A lysine stands on one of the target's helices, near a phenylalanine and a pair of leucines, offering both a charged tip and a long hydrocarbon stem. The target is a leucine-rich repeat family protein from Eubacteriales, and the design is a 91-residue minibinder. All structures and binding outcomes here are computed, and none has been checked by experiment.

Target: MADVNGMFMREHAFTLTKLGTAKEEMEKFDEALQCYTMAMQITKELLAASPDDGKLKYNMSVSYEQIGHIAELKHNYREAELLYRQSLEICRTNVKLGTRPFDEDALASSLYRLGALPLQRKATDEQKECLKEAMSIWKDLYNTTGDIVYKKNYDFAKKALRR

Starting binder: NESDEEKRRKVFRKLSKEAREFLGPLTSSREGYLPNLYYRPKREFLEEYVEALELVLKIYVDPDLSLEELEKLLKPILEKIEEIKKKYGKR

Predicted structure:
């Protein structure tokens, strides 16, 4: 029962996330938000049944970042900041519990989102430190894995730091 | 021979496999739930991507579908995924 129902719910949330990403790319932000919010609710229910599941915790961090990014695209920067900080908090906990590249990459992504967020004309000292930490993480991931995506993300963070 | 629950599990696993392959390298730059920096559907088939995902969602929004209903919904989903794979996966 739990295995089948949990697999069904995980695939439902996964499908919603991908649909949300496509809607976001089409600039249908309210529809994307609905998809991401539904996916997050499913993940919350799964996590309530399995509170120590590292993958579900990771999925929660992704949901916060996706919803935060919709807020950012709608120029709701204060709301975006709050959502990105929730994602960051989860990511820092996940990395402490035993790391995989997924957990380190998610941490770097949350840091990048906070660091690049246009809260003010100039990046604050905290935002600059977020970007420097994201760059360090992505540099290490690139050096370890050779995956060009991490080098591209490092370059995004570097550009944001120089703004 | 096989119970209905075993048959449902096999259909569900097939759908999950096809959906994940569809969402992988053929239509997106990376798999998983990572932030939008990495996992973006290709613009050239966004509409087809959405159509396929909405069909898949019909299965996932109703967990009580009978095996017969599940098999009826599955056929057009798999056909749509194959159509997209053929159109864009051979480039």
């Amino acid at each position: 029962m739990a295995d089948v129902n949990g697999m069904f719910m995980r695939e439902h949330a996964f499908t919603l996330t991908k649909l949300g990403t496509a809607k976001e790319e089409m600039e249908k932000f309210d529809e994307a938000l609905q998809c991401y919010t539904m996916a997050m609710q499913i993940t919350k229910e799964l996590l309530a049944a399995s509170p120590d599941d590292g993958k579900l915790k990771y999925n929660m961090s992704v949901s916060y970042e996706q919803i935060g990014h919709i807020a950012e695209l709608k120029h709701n920067y204060r709301e975006a900041e709050l959502l990105y900080r929730q994602s960051l908090e989860i990511c820092r906990t996940n990395v402490k519990l035993g790391t995989r590249p997924f957990d380190e990459d998610a941490l770097a992504s949350s840091l990048y989102r906070l660091g690049a967020l246009p809260l003010q004309r100039k990046a604050t000292d905290e935002q600059k430190e977020c970007l420097k930490e994201a760059m360090s993480i992505w540099k290490d991931l690139y050096n370890t894995t050779g995956d060009i995506v991490y080098k591209k993300n490092y370059d995004f963070a570097k550009k944001a730091l120089r703004r | 021979n096989e119970s209905d629950e075993e048959k449902r599990r096999k259909v569900f696993r097939k759908l999950s496999k096809e959906a994940r392959e569809f969402l992988g390298p053929l239509t997106s730059s990376r798999e998983g739930y990572l932030p939008n920096l990495y996992y973006r559907p290709k613009r050239e088939f966004l509409e087809e991507y959405v159509e396929a995902l909405e069909l898949v969602l019909k299965i996932y929004v109703d967990p009580d579908l009978s095996l017969e209903e599940l098999e009826k919904l599955l056929k057009p989903i798999l056909e749509k995924i194959e159509e997209i794979k053929k159109k864009y996966g051979k480039r």

That lysine is the target's K18. The binder's first helix lies along target residues from V4 to K18, its second helix runs from M26 back to F8, and the loop between them reaches toward S109 and V149. Each candidate makes one swap in the reference, the best design so far.

The first candidate is F12Y, in the binder's first helix, where phenylalanine rests against the target's M7, F8 and E11. With F12Y in place, the binder is predicted to match the reference. Tyrosine contacts target V4, M7 and F8, so either ring appears to suit this mostly nonpolar patch. F12 stays.

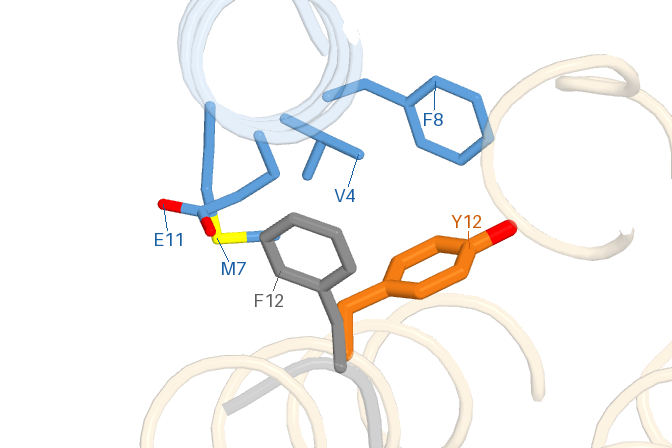
F12Y beside target V4, M7, F8 and E11, with the old side chain gray, the new one orange and target residues blue. In every panel, a dashed line is a polar contact in that particular model; a bond that most other predictions lack is treated as absent in the text.

V61S changes a second-helix valine that only grazes the target's H12. Against the reference, the predicted binding advantage goes to the variant. Serine also just grazes H12, but the pose shifts. Binder T27 gains a hydrogen bond to target K18 and binder Y38 meets target K152, while binder R43 trades its salt bridge with target E25 for packing on M26. The gain probably comes from this reseating. V61S becomes the reference.

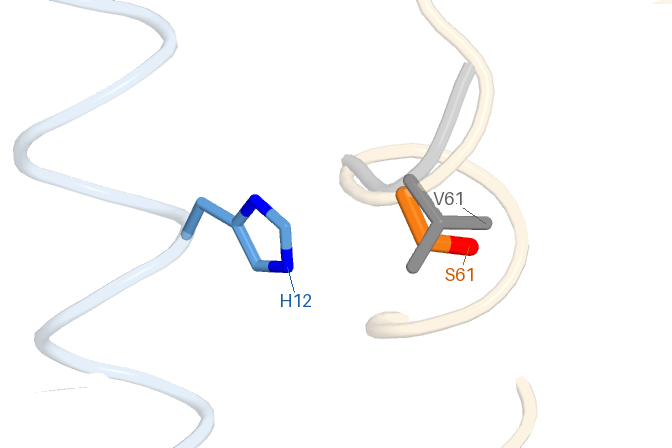
V61S near target H12.

E54D shortens a second-helix glutamate that lies on the target's L19 and forms a salt bridge with its K23. The predicted consequence is preserved binding. Aspartate loses the bridge and scarcely reaches L19, which suggests that this charge pair is dispensable. The reference keeps E54.

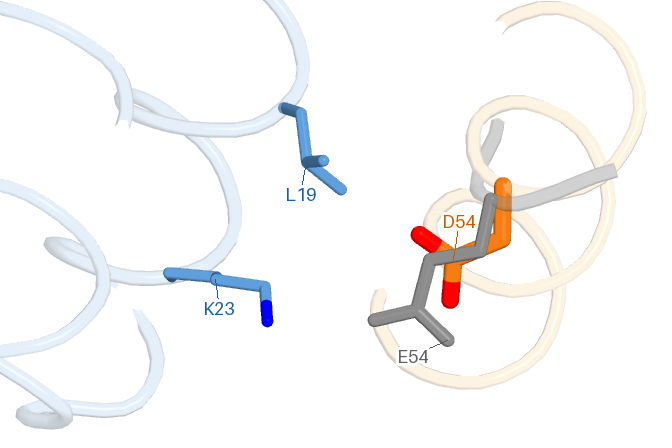
E54D with target L19 and K23.

P35D replaces a loop proline that now only brushes the target's E65 and R113. The modelled complex holds about as tightly as the reference. Aspartate lightly touches target F156, and binder R30 gains a salt bridge with target E65. The loop seems able to rearrange without net benefit, and P35 remains.

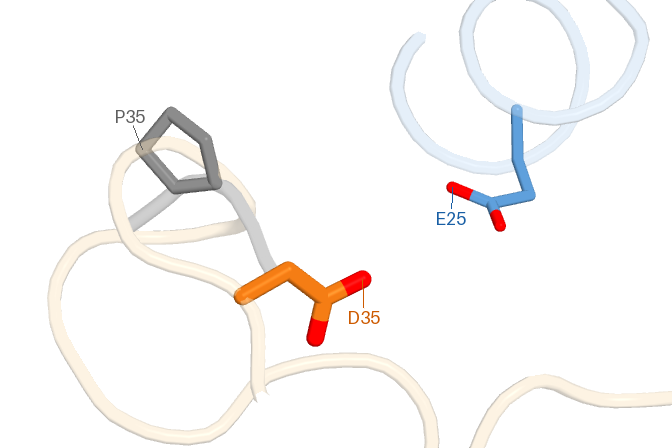
P35D near target E25, with the old binder laid onto the new pose.

R9K alters a first-helix arginine that leans on the target's V4. Here the swap keeps predicted binding steady. Lysine retains the charge but makes only faint contact with V4, so that packing probably contributes little. The swap is not kept.

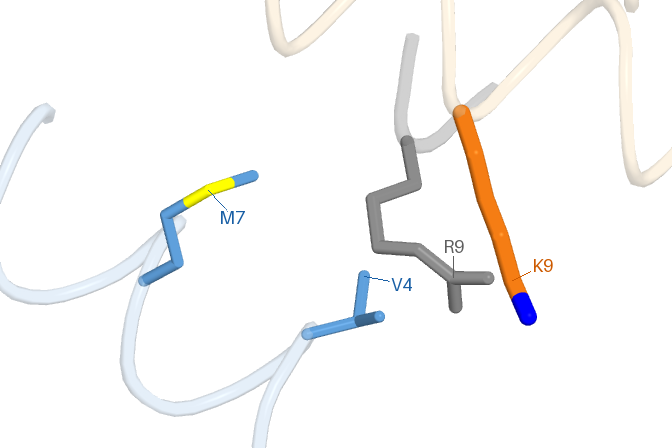
R9K beside target V4 and M7.

L57Y puts a phenol ring in place of a second-helix leucine seated on the target's T15 and L16. With L57Y in place, the binder is predicted to fall far short of the reference. Tyrosine contacts target H12 and L16 and leaves T15. Although new contacts appear elsewhere, the longer, rigid side chain likely fits poorly where leucine nestles. L57 stays.

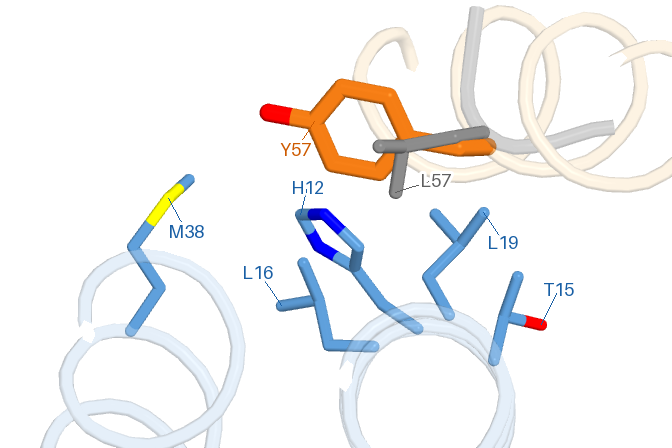
L57Y among target H12, T15, L16, L19 and M38.

I59Q changes a second-helix isoleucine that hardly touches the target's F8. In predicted binding, the reference has the advantage. Glutamine finds no stable target contact, and binder Y38 loses its packing on target V149. So marginal a contact with F8 explains little, and isoleucine may instead support the binder's own fold. I59 is retained.

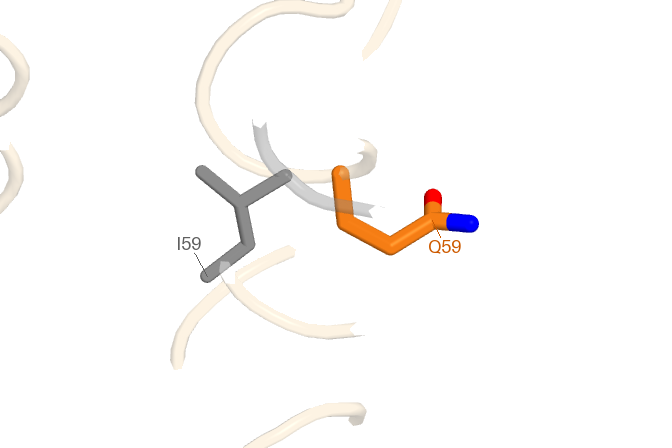
I59Q, with the old binder laid onto the new pose and no target residue close enough to draw.

Y60F removes the hydroxyl from a second-helix tyrosine that packs against the target's F8, E11 and H12 and has a backbone hydrogen bond with H12. The computed result is essentially unchanged binding. Phenylalanine keeps the packing on E11 and H12 without the other contacts, suggesting that the ring matters more than the hydroxyl. Y60 stays.

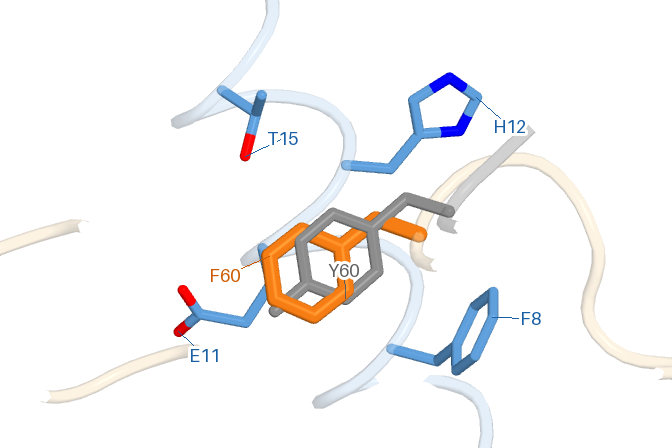
Y60F with target F8, E11, H12 and T15.

E5F replaces a glutamate early in the first helix, in glancing contact with the target's V4. The variant complex is predicted to be as tight as the reference. Phenylalanine makes no lasting target contact, so the added hydrophobic surface apparently goes unused. It is not carried forward.

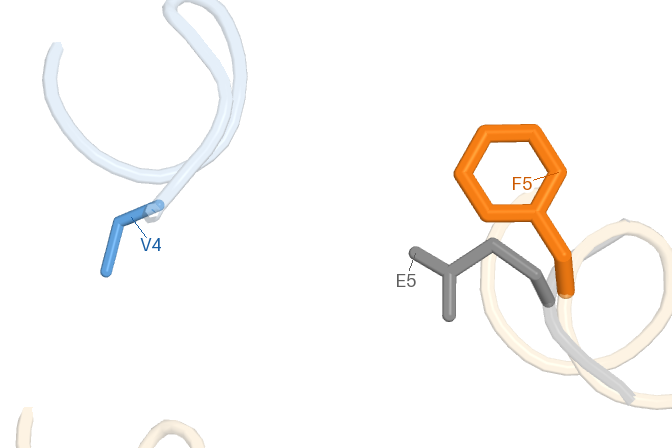
E5F near target V4.

G32W adds a large ring at a loop glycine that has a backbone hydrogen bond with the target's K18. Here the swap leaves expected binding level. Tryptophan lies across target T21, A22 and E25, but binder Y33 and L37 lose their packing on target V62 and F156. The gains and losses may cancel, and G32 remains.

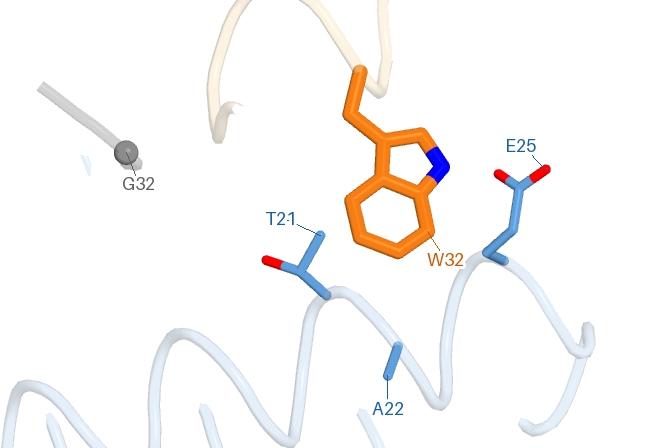
G32W with target T21, A22 and E25, the old binder laid onto the new pose.

L34N makes a polar residue of a loop leucine that rests on the target's S109. With this swap, the modelled binder appears to equal the reference. The pose shifts, asparagine just brushes target N153, and binder T27 and G32 lose their hydrogen bonds to target K18. The contacts do not explain why these losses cost so little. L34 stays.

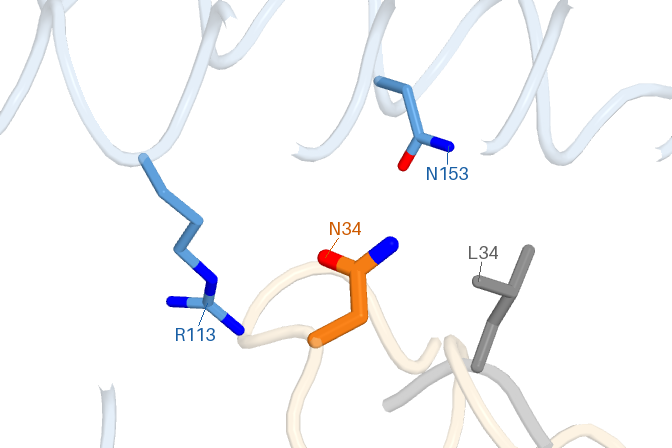
L34N near target R113 and N153, with the old binder laid onto the new pose.

L23A trims a first-helix leucine that presses on the target's F14 and K18. Set against the reference, the variant comes out ahead in predicted binding. Alanine keeps the K18 contact and gives up F14, while binder Y60 gains packing on target T15. Less bulk may let the helices settle more comfortably. Binder G32 again loses its hydrogen bond to K18, so that bond looks inessential. The design with V61S and L23A is now the reference.

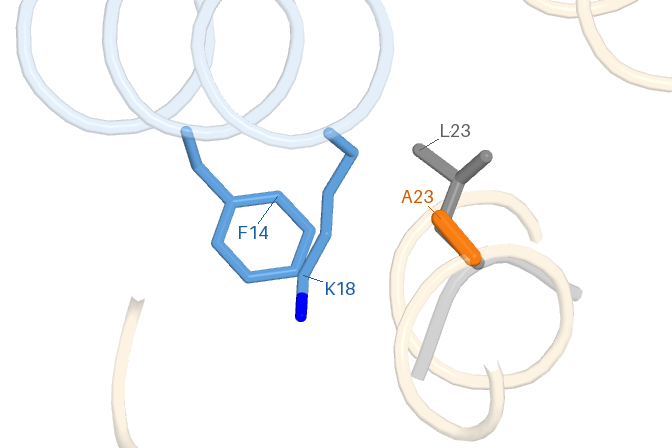
L23A beside target F14 and K18.

I59K puts a positive charge at the second-helix isoleucine that skims the target's F8. The predicted consequence is greatly weakened binding. Lysine has no steady target partner, and binder L26, Y60 and P63 lose their packing on target A22, T15 and F8, respectively. Together with I59Q, this suggests that a nonpolar side chain here helps position the interface from within the binder. I59 stays.

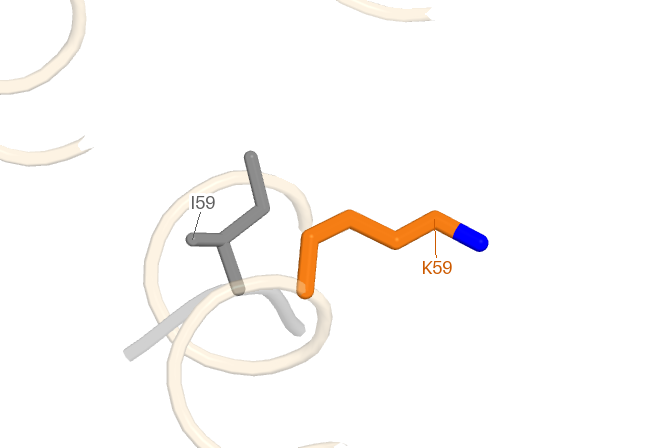
I59K, with the old binder laid onto the new pose and no target residue within drawing range.

Y33M exchanges a loop tyrosine that sits against the target's V62. The resulting complex is computed to bind about as tightly as the reference. Methionine only grazes target N153, while binder R30 takes over V62 and forms hydrogen bonds to target S61 and the backbone of A106, plausibly compensating. Y33 is retained.

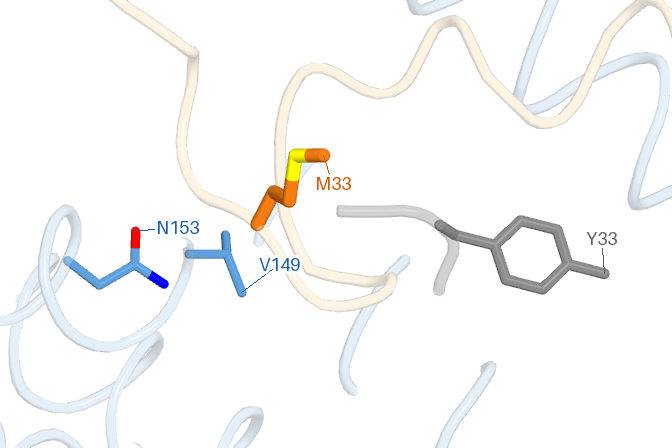
Y33M near target V149 and N153, with the old binder laid onto the new pose.

L53F enlarges a second-helix leucine lying on the target's K18 and L19. Here the swap holds predicted binding steady. Phenylalanine keeps those contacts and reaches target T15, which binder Y60 relinquishes. There seems to be room for a ring but no net reward, so L53 stays.

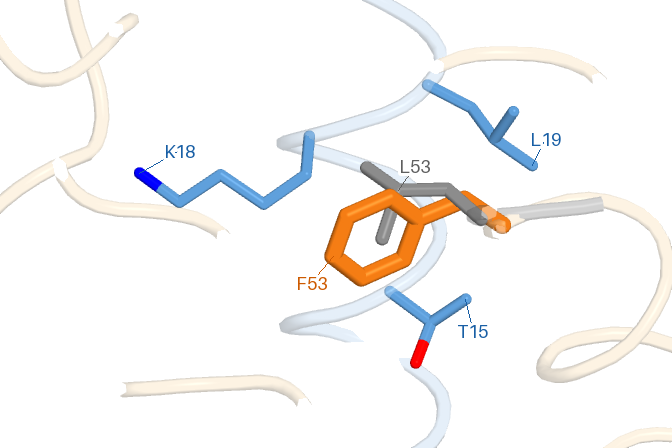
L53F with target T15, K18 and L19.

The best design overall carries V61S and L23A. Its modelled interface is confident, and it is predicted to bind far better than the start.

Final binder: NESDEEKRRKVFRKLSKEAREFAGPLTSSREGYLPNLYYRPKREFLEEYVEALELVLKIYSDPDLSLEELEKLLKPILEKIEEIKKKYGKR

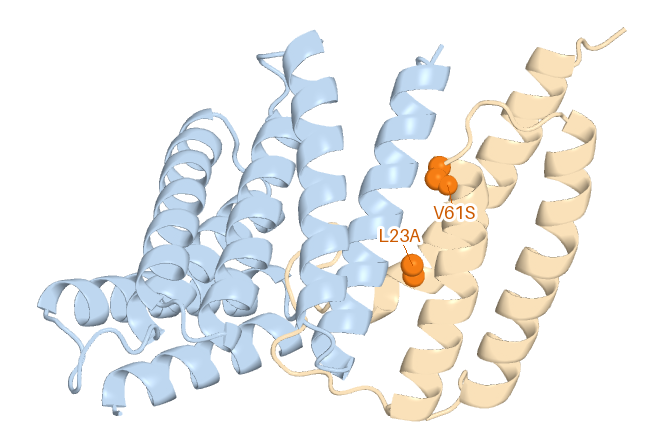
The final complex, with the target pale blue, the binder pale orange and the side chains that differ from the start as orange spheres.

The predictions favor a binder that covers the target's helical face from F8 to M26 with well-fitted nonpolar side chains. The binder's L46, Y49, V50, L53 and L57 supply much of that cover, although only 53 and 57 are varied. Position 57 prefers leucine to tyrosine over target T15 and L16, whereas 53 accepts leucine or phenylalanine over K18 and L19. Either phenylalanine or tyrosine serves at binder positions 12 and 60. Smaller residues are favored at binder 23, with alanine facing target K18, and at 61, with serine near target H12.

Salt bridges join binder R20, R40 and E54 to target E11, E25 and K23, respectively, but the last appears optional and the others go untested. The loop swaps and those early in the first helix make little predicted difference. The models argue against tyrosine at binder 57, and against glutamine or lysine at 59, where isoleucine seems to matter despite hardly meeting the target.